Designing a nanobody against YtxJ

A loop phenylalanine, ringed by nanobody side chains, is the landmark of this site on YtxJ, a bacillithiol system redox-active protein from Bacteroidota. The structures and binding changes described here are all computed, and none has been checked by experiment.

The target sequence, possibly one domain of the protein: MNWKHLTTLDELEQAREQSFNHPVLFFKHSTTCSISRTALDRLERNWATGQVPDLEAFFIDLKRFRDVSNAVAEQMGVAHESPQAIVIQQGKVVYHASHFSIDWSDLLRAARTGVKN

The starting nanobody (VHH): QVQLQESGGGLVQAGGSLRLSCAASGRTSGLYIVGWFRQAPGKEREFVATVSWRGGSTVYADFVKGRFTLSRDNAKNMVYLQMNSLKPEDTAVYYCGALLLVDEDDEDDLDVYWGQGTQVTVSS

The predicted pose of the binder on its target:
């Protein structure tokens, strides 16, 4: 898994710009939350199987970079939760899910089609 | 601390139905999300259905939509999973799982609790 870590608002803007070239995933992780660790581990294992589209993945440590996490909620119009996965294409949200409902198959389908499931 | 006790598992033929029950006890005031998960041999535990404890909204995994129905009784701290049109692929240990707020002021700090699981076996 080749996560790109978002630590600044400039990096977030650059990541959003990339969504016009390919789908982009934002994953919000809480380092103090065991369910967030479980969700992260599941995503990484599915990525390792090689069933990944041209999706670019960005990681947000929300305990350290709260301003980036808040900006994602404001700019994407998705209420903050953690763990949370958000996929965008062409600046528009095509998938979001939180906690237990984060599902690799649904995420992958939305990233491939650009259609909200 | 919360304890979760599942019941209702068993052996059923394909096309049949089962109803799973989960009883929550202990410090239930902090319940945030409660739901059902399953783990087949050699596979990871996977999400089946959850309910937001305060708001009552439900989320279903795509593979169970239309066949399983989650319901709850907050007064009794019970969560139910009605499983219809069962398939051999549904064979797994089914776990009740819950997220609890560790600190009411930090929704990013959640603990997870699991029940012991109940076996569901669907024969062809």
């Amino acid at each position: 898994m080749n996560w790109k870590h978002l630590t600044t608002l400039d990096e977030l803007e650059q990541a959003r710009e990339q969504s016009f070239n390919h789908p982009v995933l934002f994953f919000k992780h809480s380092t103090t939350c065991s369910i967030s660790r479980t969700a992260l581990d599941r995503l990484e294992r599915n990525w390792a199987t090689g069933q990944v589209p041209d999706l670019e993945a960005f990681f947000i440590d929300l305990k350290r970079f709260r301003d980036v996490s808040n900006a994602v909620a404001e700019q994407m119009g998705v209420a903050h939760e953690s763990p949370q996965a958000i996929v965008i294409q062409q600046g528009k949200v095509v998938y979001h899910a939180s906690h237990f409902s984060i599902d690799w198959s649904d995420l992958l389908r939305a990233a491939r089609t650009g259609v909200k499931n | 601390q919360v304890q979760l006790q599942e019941s209702g598992g068993g052996l059923v033929q394909a096309g049949g139905s089962l109803r799973l029950s989960c009883a929550a006890s202990g410090r239930t005031s902090g319940l945030y999300i409660v739901g059902w998960f399953r783990q087949a041999p050699g596979k990871e535990r996977e999400f089946v259905a959850t309910v937001s404890w305060r708001g009552g909204s439900t989320v279903y995994a795509d593979f169970v939509k239309g066949r399983f129905t989650l319901s709850r009784d907050n007064a009794k701290n019970m969560v139910y999973l009605q499983m219809n049109s069962l398939k051999p692929e549904d064979t797994a240990v089914y776990y009740c799982g819950a997220l609890l707020l560790v600190d009411e002021d930090d929704e990013d700090d959640l603990d997870v609790y699991w029940g012991q699981g109940t076996q569901v076996t669907v024969s062809s």

Numbering runs sequentially along each chain, not by an antibody scheme. At the start, that phenylalanine, target Phe100, lies against binder Ile33, Phe37, Phe47, Thr50, Leu99, Val112 and Trp114. Binder Glu44 pairs with target Arg42 and Arg45, while CDR3 aspartates meet target Lys63 and Arg66. Every edit is to the binder, and each mutant is made from and compared with the template, meaning the best design so far.

1. Glutamate 107 to proline changes a CDR3 residue with no steady target contact. Predicted binding stays about the same, and the template stands. The proline only grazes target Ser82. Binder Asp109 gains a hydrogen bond to target Thr32 and a salt bridge to Lys63, with no evident net benefit.

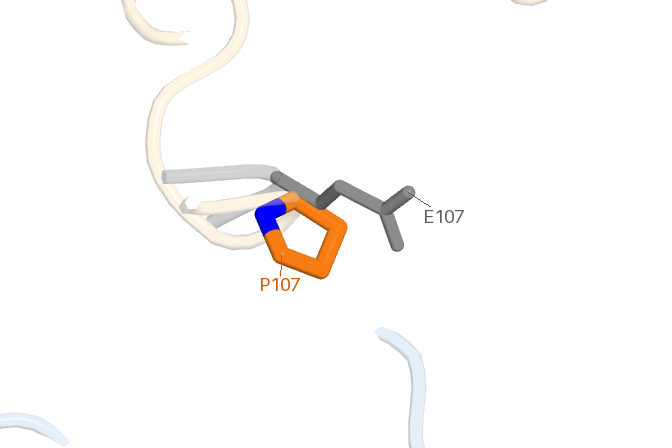
Glutamate 107 to proline, with the old side chain gray and the new one orange; target residues, blue in close-ups, are too distant to appear here. In every panel, a dashed line is a polar contact in that particular model; only those that persist from model to model count as bonds in the text.

2. Tyrosine 32 to lysine in CDR1 comes with leucine 99 to arginine in CDR3. The tyrosine brushes target His99, and the leucine rests against target Ile35, His99 and Phe100. The pair is predicted to impair binding severely and is dropped. No reliable pose emerges. A charge in that largely nonpolar patch is a plausible cause, but the edits cannot be separated.

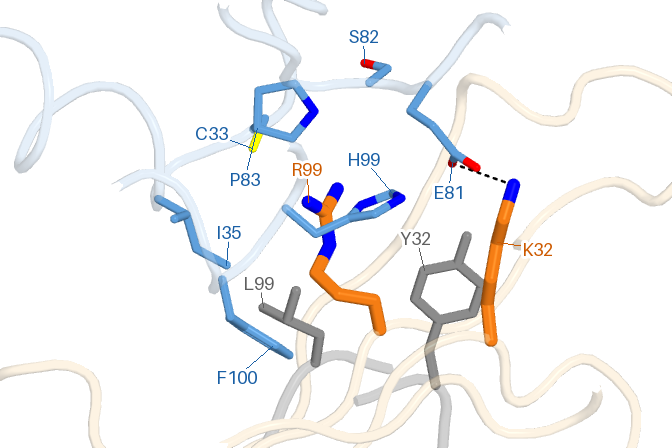
Tyrosine 32 to lysine and leucine 99 to arginine, with target residues including Ile35, Glu81, His99 and Phe100.

3. Valine 112 to isoleucine enlarges a CDR3 side chain that touches target Phe100. This is predicted to improve binding, and the mutant becomes the template. Ile112 reaches both target Ile35 and Phe100 and makes a backbone hydrogen bond to Ser34. Nearby CDR3 residues gain contacts with target Thr32 and Cys33, while binder Thr50 and Trp114 lose their packing against Phe100. The extra carbon probably helps fill the space between the target's hydrophobic side chains.

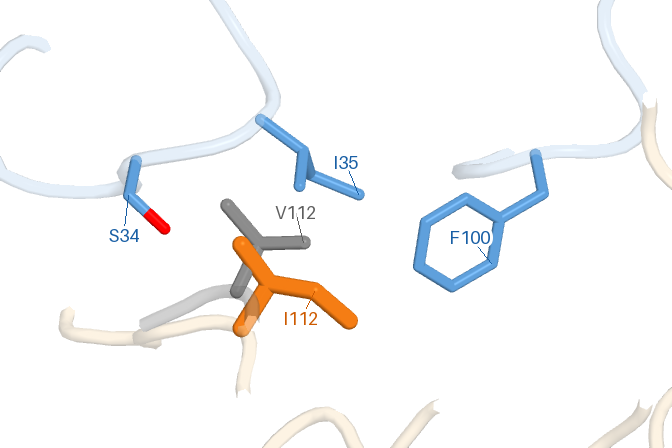
Valine 112 to isoleucine, beside target Ser34, Ile35 and Phe100.

4. Aspartate 108 to arginine and aspartate 109 to serine arrive together in CDR3. Asp108 forms a salt bridge with target Arg66, lies against Leu62, and hydrogen-bonds to Ser30, Thr32, His80 and Ser82. Asp109 leans on target Thr32. The prediction is sharply impaired binding, so neither edit is kept. The complex cannot be modelled with confidence. Arginine facing Arg66 would likely bring repulsion and disrupt the polar network, although the serine may contribute too.

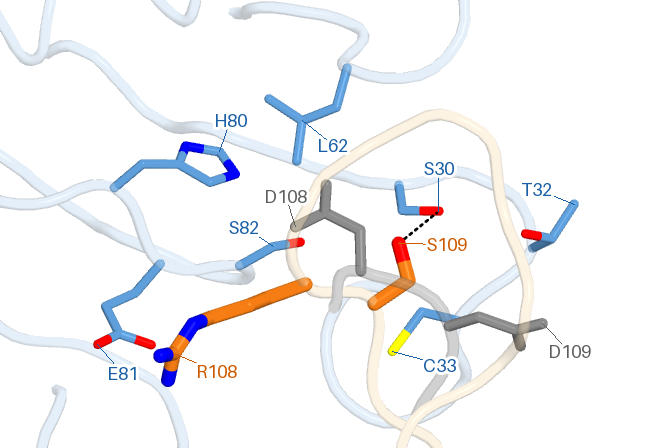
Aspartate 108 to arginine and aspartate 109 to serine, with target residues including Ser30, Thr32, Leu62, His80 and Ser82.

5. Aspartate 109 to valine alters just the residue leaning on target Thr32. Binding is predicted to be essentially unchanged, and the template keeps aspartate. Valine preserves the Thr32 packing, though binder Leu110 loses a backbone hydrogen bond to target Ser34. In this template, the charge at 109 seems dispensable.

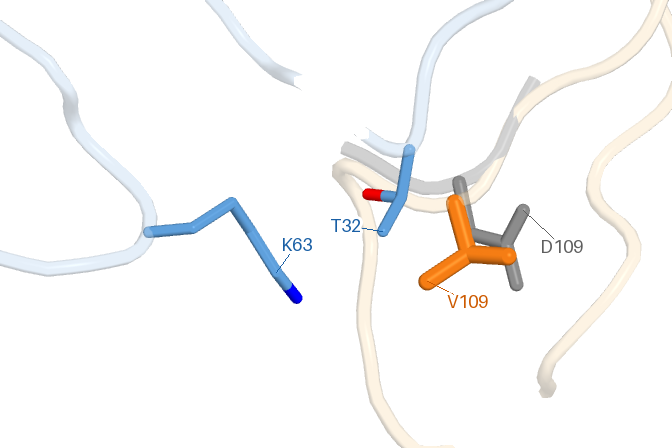
Aspartate 109 to valine, near target Thr32 and Lys63.

6. Leucine 110 to lysine changes a CDR3 residue that sits against target Cys33 and pairs its backbone with those of Thr32 and Ser34. The edit is predicted to improve binding and is carried forward. Lysine keeps these contacts and adds hydrogen bonds to the side chain and backbone of target Ser82. Its hydrocarbon stem apparently stands in for leucine while its amine reaches new polar partners.

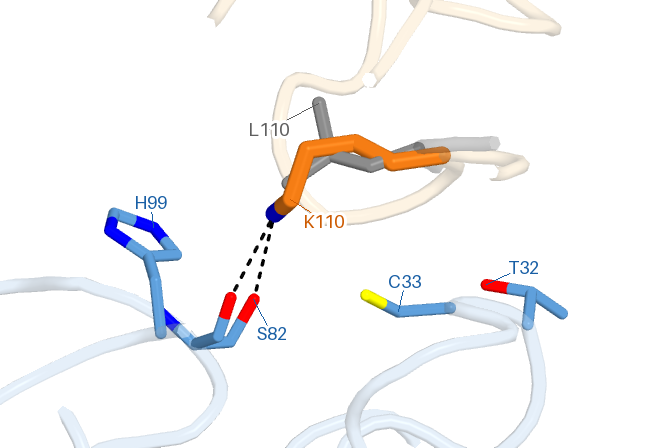
Leucine 110 to lysine, among target Thr32, Cys33, Ser82 and His99.

7. Aspartate 106 to valine replaces a CDR3 salt-bridge partner of target Lys63. It is predicted to impair binding greatly, and aspartate stays. With no trustworthy pose to inspect, the likeliest explanation is that the charge pair helps hold this stretch of CDR3 against the target.

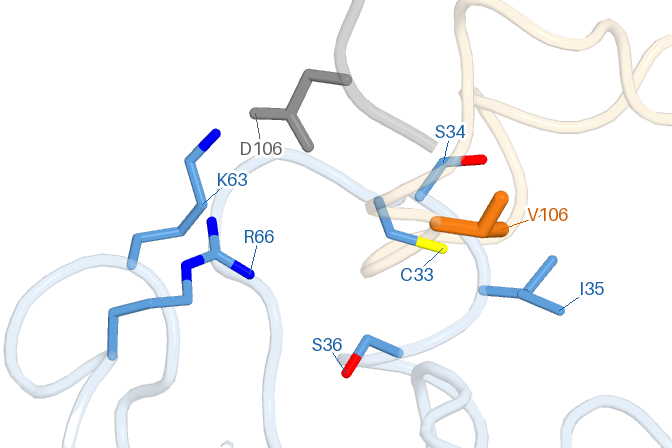
Aspartate 106 to valine, overlaid on the template's pose, with target residues including Ser34, Lys63 and Arg66.

8. Serine 52 to tyrosine in CDR2 is combined with aspartate 111 to isoleucine in CDR3. The serine has no lasting target contact, and the aspartate only skims target Ser34. Together they are predicted to improve binding, and both enter the template. Tyr52 packs against target His99 and hydrogen-bonds to it, while Ile111 still only skims Ser34. The new ring contact is a tempting explanation, but neither edit is tested alone.

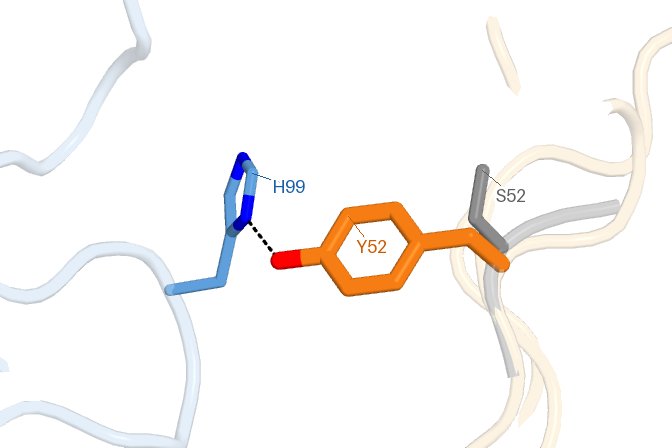
Serine 52 to tyrosine, next to target His99.

9. Tyrosine 52 to tryptophan swaps the ring that touches and hydrogen-bonds to target His99. Predicted binding holds level, so tyrosine remains. Tryptophan gives up the hydrogen bond but lies against both target His99 and Glu81, suggesting that broader packing can make up the difference.

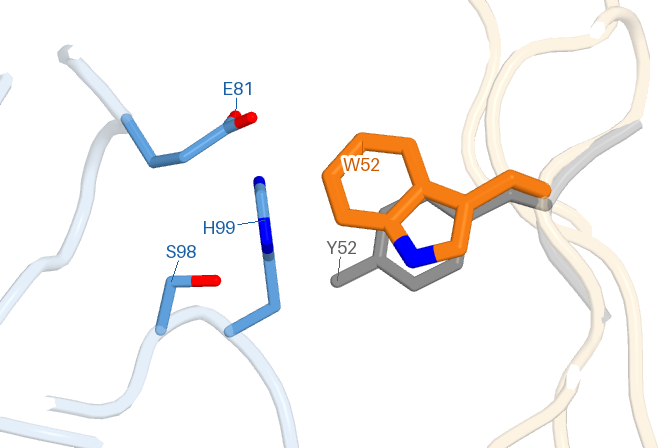
Tyrosine 52 to tryptophan, with target Glu81, Ser98 and His99.

10. Glutamate 104 to proline affects a CDR3 position with no stable partner on the target. It makes little difference to predicted binding and is not adopted. Proline finds no partner either, and the loss of the salt bridge between binder Glu44 and target Arg42 appears to be tolerated.

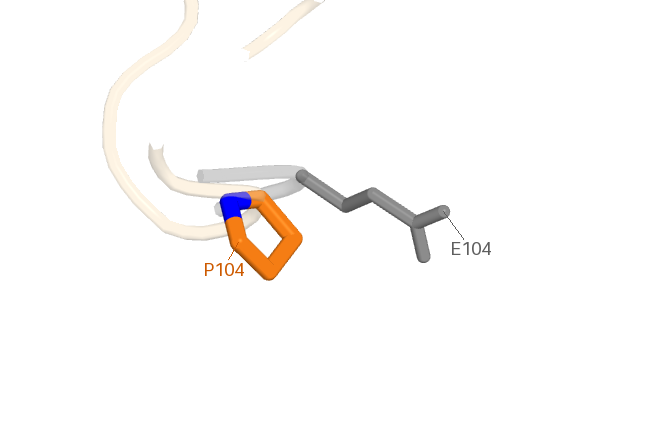
Glutamate 104 to proline, with no target residue near enough to draw.

11. Threonine 50 to valine in CDR2 accompanies leucine 99 to alanine. In this template the threonine just brushes target Phe100, and the leucine contacts target Ile35. Binding is predicted to be heavily impaired, and the template stands. Both new residues keep those partners, but binder Asp108 and Lys110 lose backbone hydrogen bonds to target Thr32. Lys110 also loses a bond to target Ser82 and now touches Ile35. A smaller residue at 99 may let CDR3 shift, though the edit at 50 could share the blame.

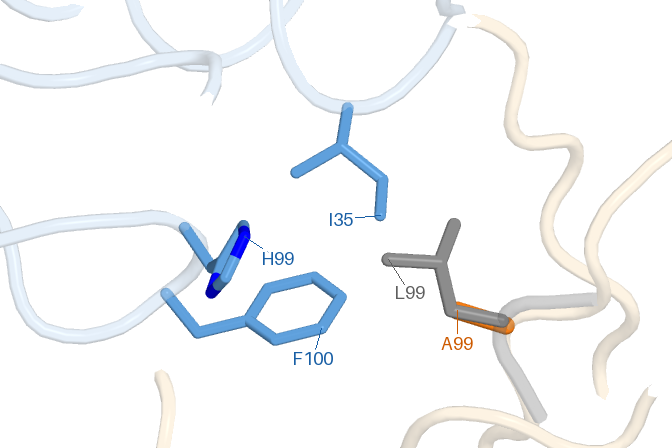
Leucine 99 to alanine, beside target Ile35, His99 and Phe100.

12. Aspartate 109 to serine is now made alone. Here the aspartate packs against target Thr32, hydrogen-bonds to it and forms a salt bridge with Lys63. The edit is predicted to impair binding strongly and is discarded. Serine retains only the hydrogen bond, and binder Lys110 loses its packing on target Cys33 and a bond to Ser82. Since valine is tolerated in mutant 5, lost packing may matter as well as lost charge, although that earlier template has neither Lys110 nor this salt bridge.

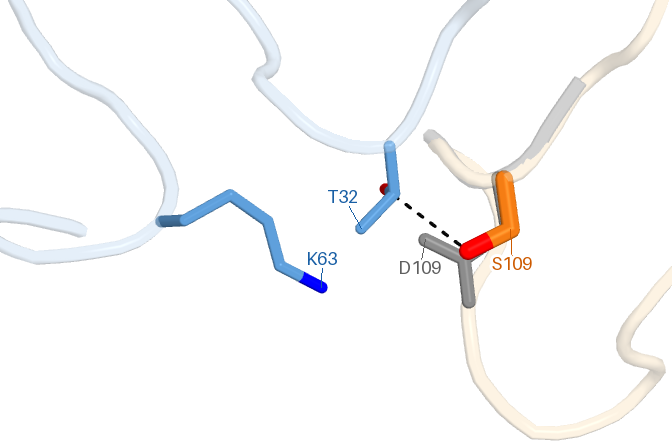
Aspartate 109 to serine, near target Thr32 and Lys63.

13. Glutamate 104 to proline is paired with aspartate 109 to serine, changing one residue without target contacts and one that engages target Thr32 and Lys63. A large impairment of binding is again predicted, and both edits are left behind. Neither new residue holds a steady contact, and binder Lys110 suffers the same losses as in mutant 12. Judging from the single mutants, the serine is probably responsible.

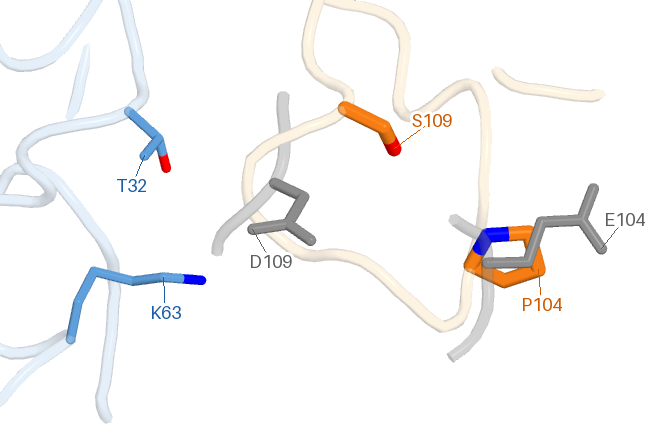
Glutamate 104 to proline and aspartate 109 to serine, with target Thr32 and Lys63.

14. Leucine 100 to isoleucine reshapes a CDR3 side chain that has no regular contact with the target. Predicted binding barely moves, and leucine is retained. Isoleucine makes no steady contact either, as might be expected of a conservative swap outside the interface.

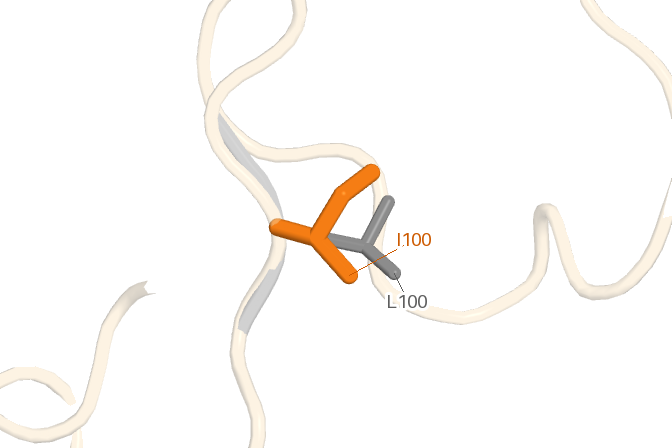
Leucine 100 to isoleucine, with no target residue within drawing range.

15. Lysine 110 to tyrosine replaces the residue that pairs with the target backbone at Thr32 and Ser34, touches Cys33 and bonds to Ser82. This is predicted to impair binding by a wide margin, so lysine stays. Tyrosine lies against target Cys33, Ile35 and His99 and hydrogen-bonds to His99 and the Ser82 backbone, but the backbone pairing disappears. Binder Ile33, Arg45 and Asp108 also lose contacts, while Tyr52 gains one with target Glu81. The bulky ring probably displaces a backbone arrangement that leucine and lysine both allow.

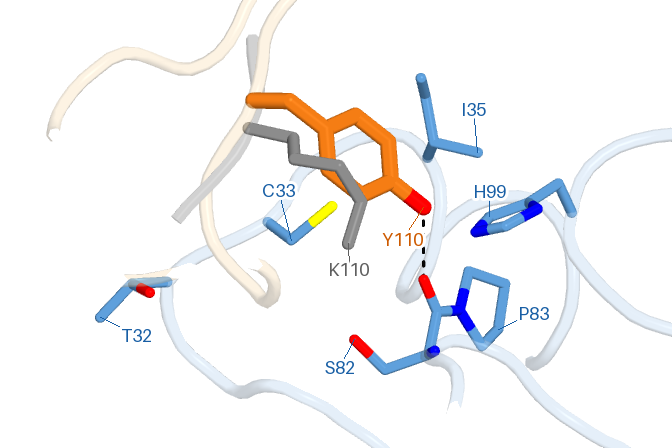
Lysine 110 to tyrosine, with target residues including Thr32, Cys33, Ile35, Ser82 and His99.

16. Isoleucine 112 to valine restores the starting residue at a position touching target Ser34, Ile35 and Phe100. The reversal is predicted to impair binding, and isoleucine is kept. Valine holds on to Ser34 and Ile35 but loses Phe100, and new contacts from binder Tyr52 and Leu99 do not compensate. Read alongside mutant 3, this suggests that valine can reach either hydrophobic partner, whereas isoleucine spans both.

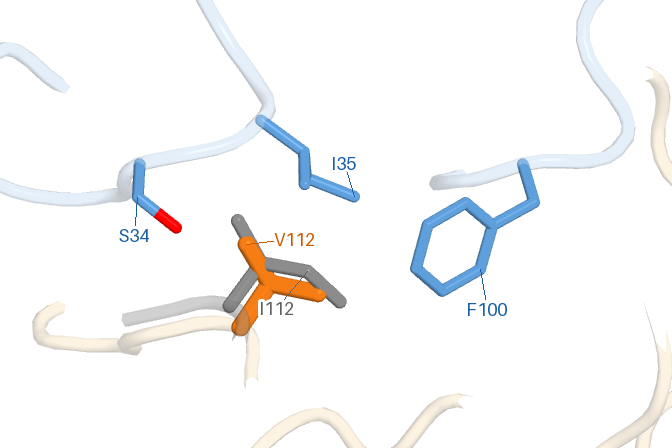
Isoleucine 112 to valine, beside target Ser34, Ile35 and Phe100.

The best design overall is mutant 8, which carries serine 52 to tyrosine, leucine 110 to lysine, aspartate 111 to isoleucine and valine 112 to isoleucine. Its interface is modelled with confidence, and it is predicted to bind far better than the starting nanobody.

Its sequence: QVQLQESGGGLVQAGGSLRLSCAASGRTSGLYIVGWFRQAPGKEREFVATVYWRGGSTVYADFVKGRFTLSRDNAKNMVYLQMNSLKPEDTAVYYCGALLLVDEDDEDDKIIYWGQGTQVTVSS

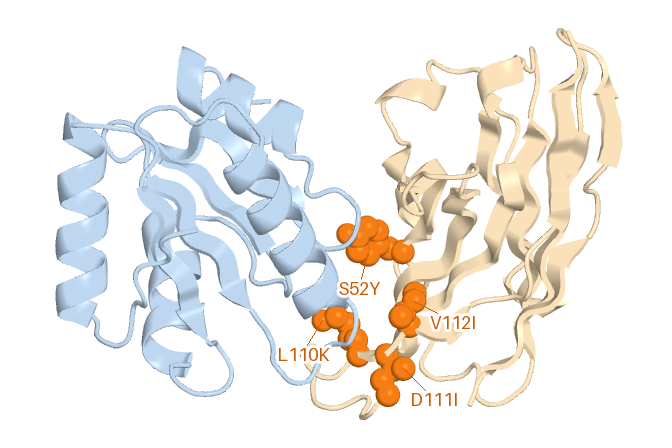
The whole final complex, with the target pale blue, the binder pale orange and the side chains that differ from the start as orange spheres.

Against this target, the predictions favor a hydrophobic surface over Phe100 and Ile35, supplied by binder Ile33, Phe37, Phe47, Leu99 and an isoleucine at 112. An aromatic residue at binder position 52, either tyrosine or tryptophan, suits target His99, though its benefit is seen only together with Ile111. On the polar side, they favor aspartates at binder positions 106, 108 and 109, facing target Lys63, Arg66 and Thr32. Position 110 does best with a slender lysine that reaches target Ser82 while its backbone stays paired with Thr32 and Ser34.

Binder positions 100, 104 and 107 tolerate the edits tried. The predictions argue against valine at 106, serine at 109, a bulky ring at 110 and a shorter side chain at 112. On the weaker evidence of paired edits, they also discourage reversing the charge at 108 and charging or shrinking Leu99. Above all, they favor adding side-chain contacts while keeping the CDR3 backbone seated on the target.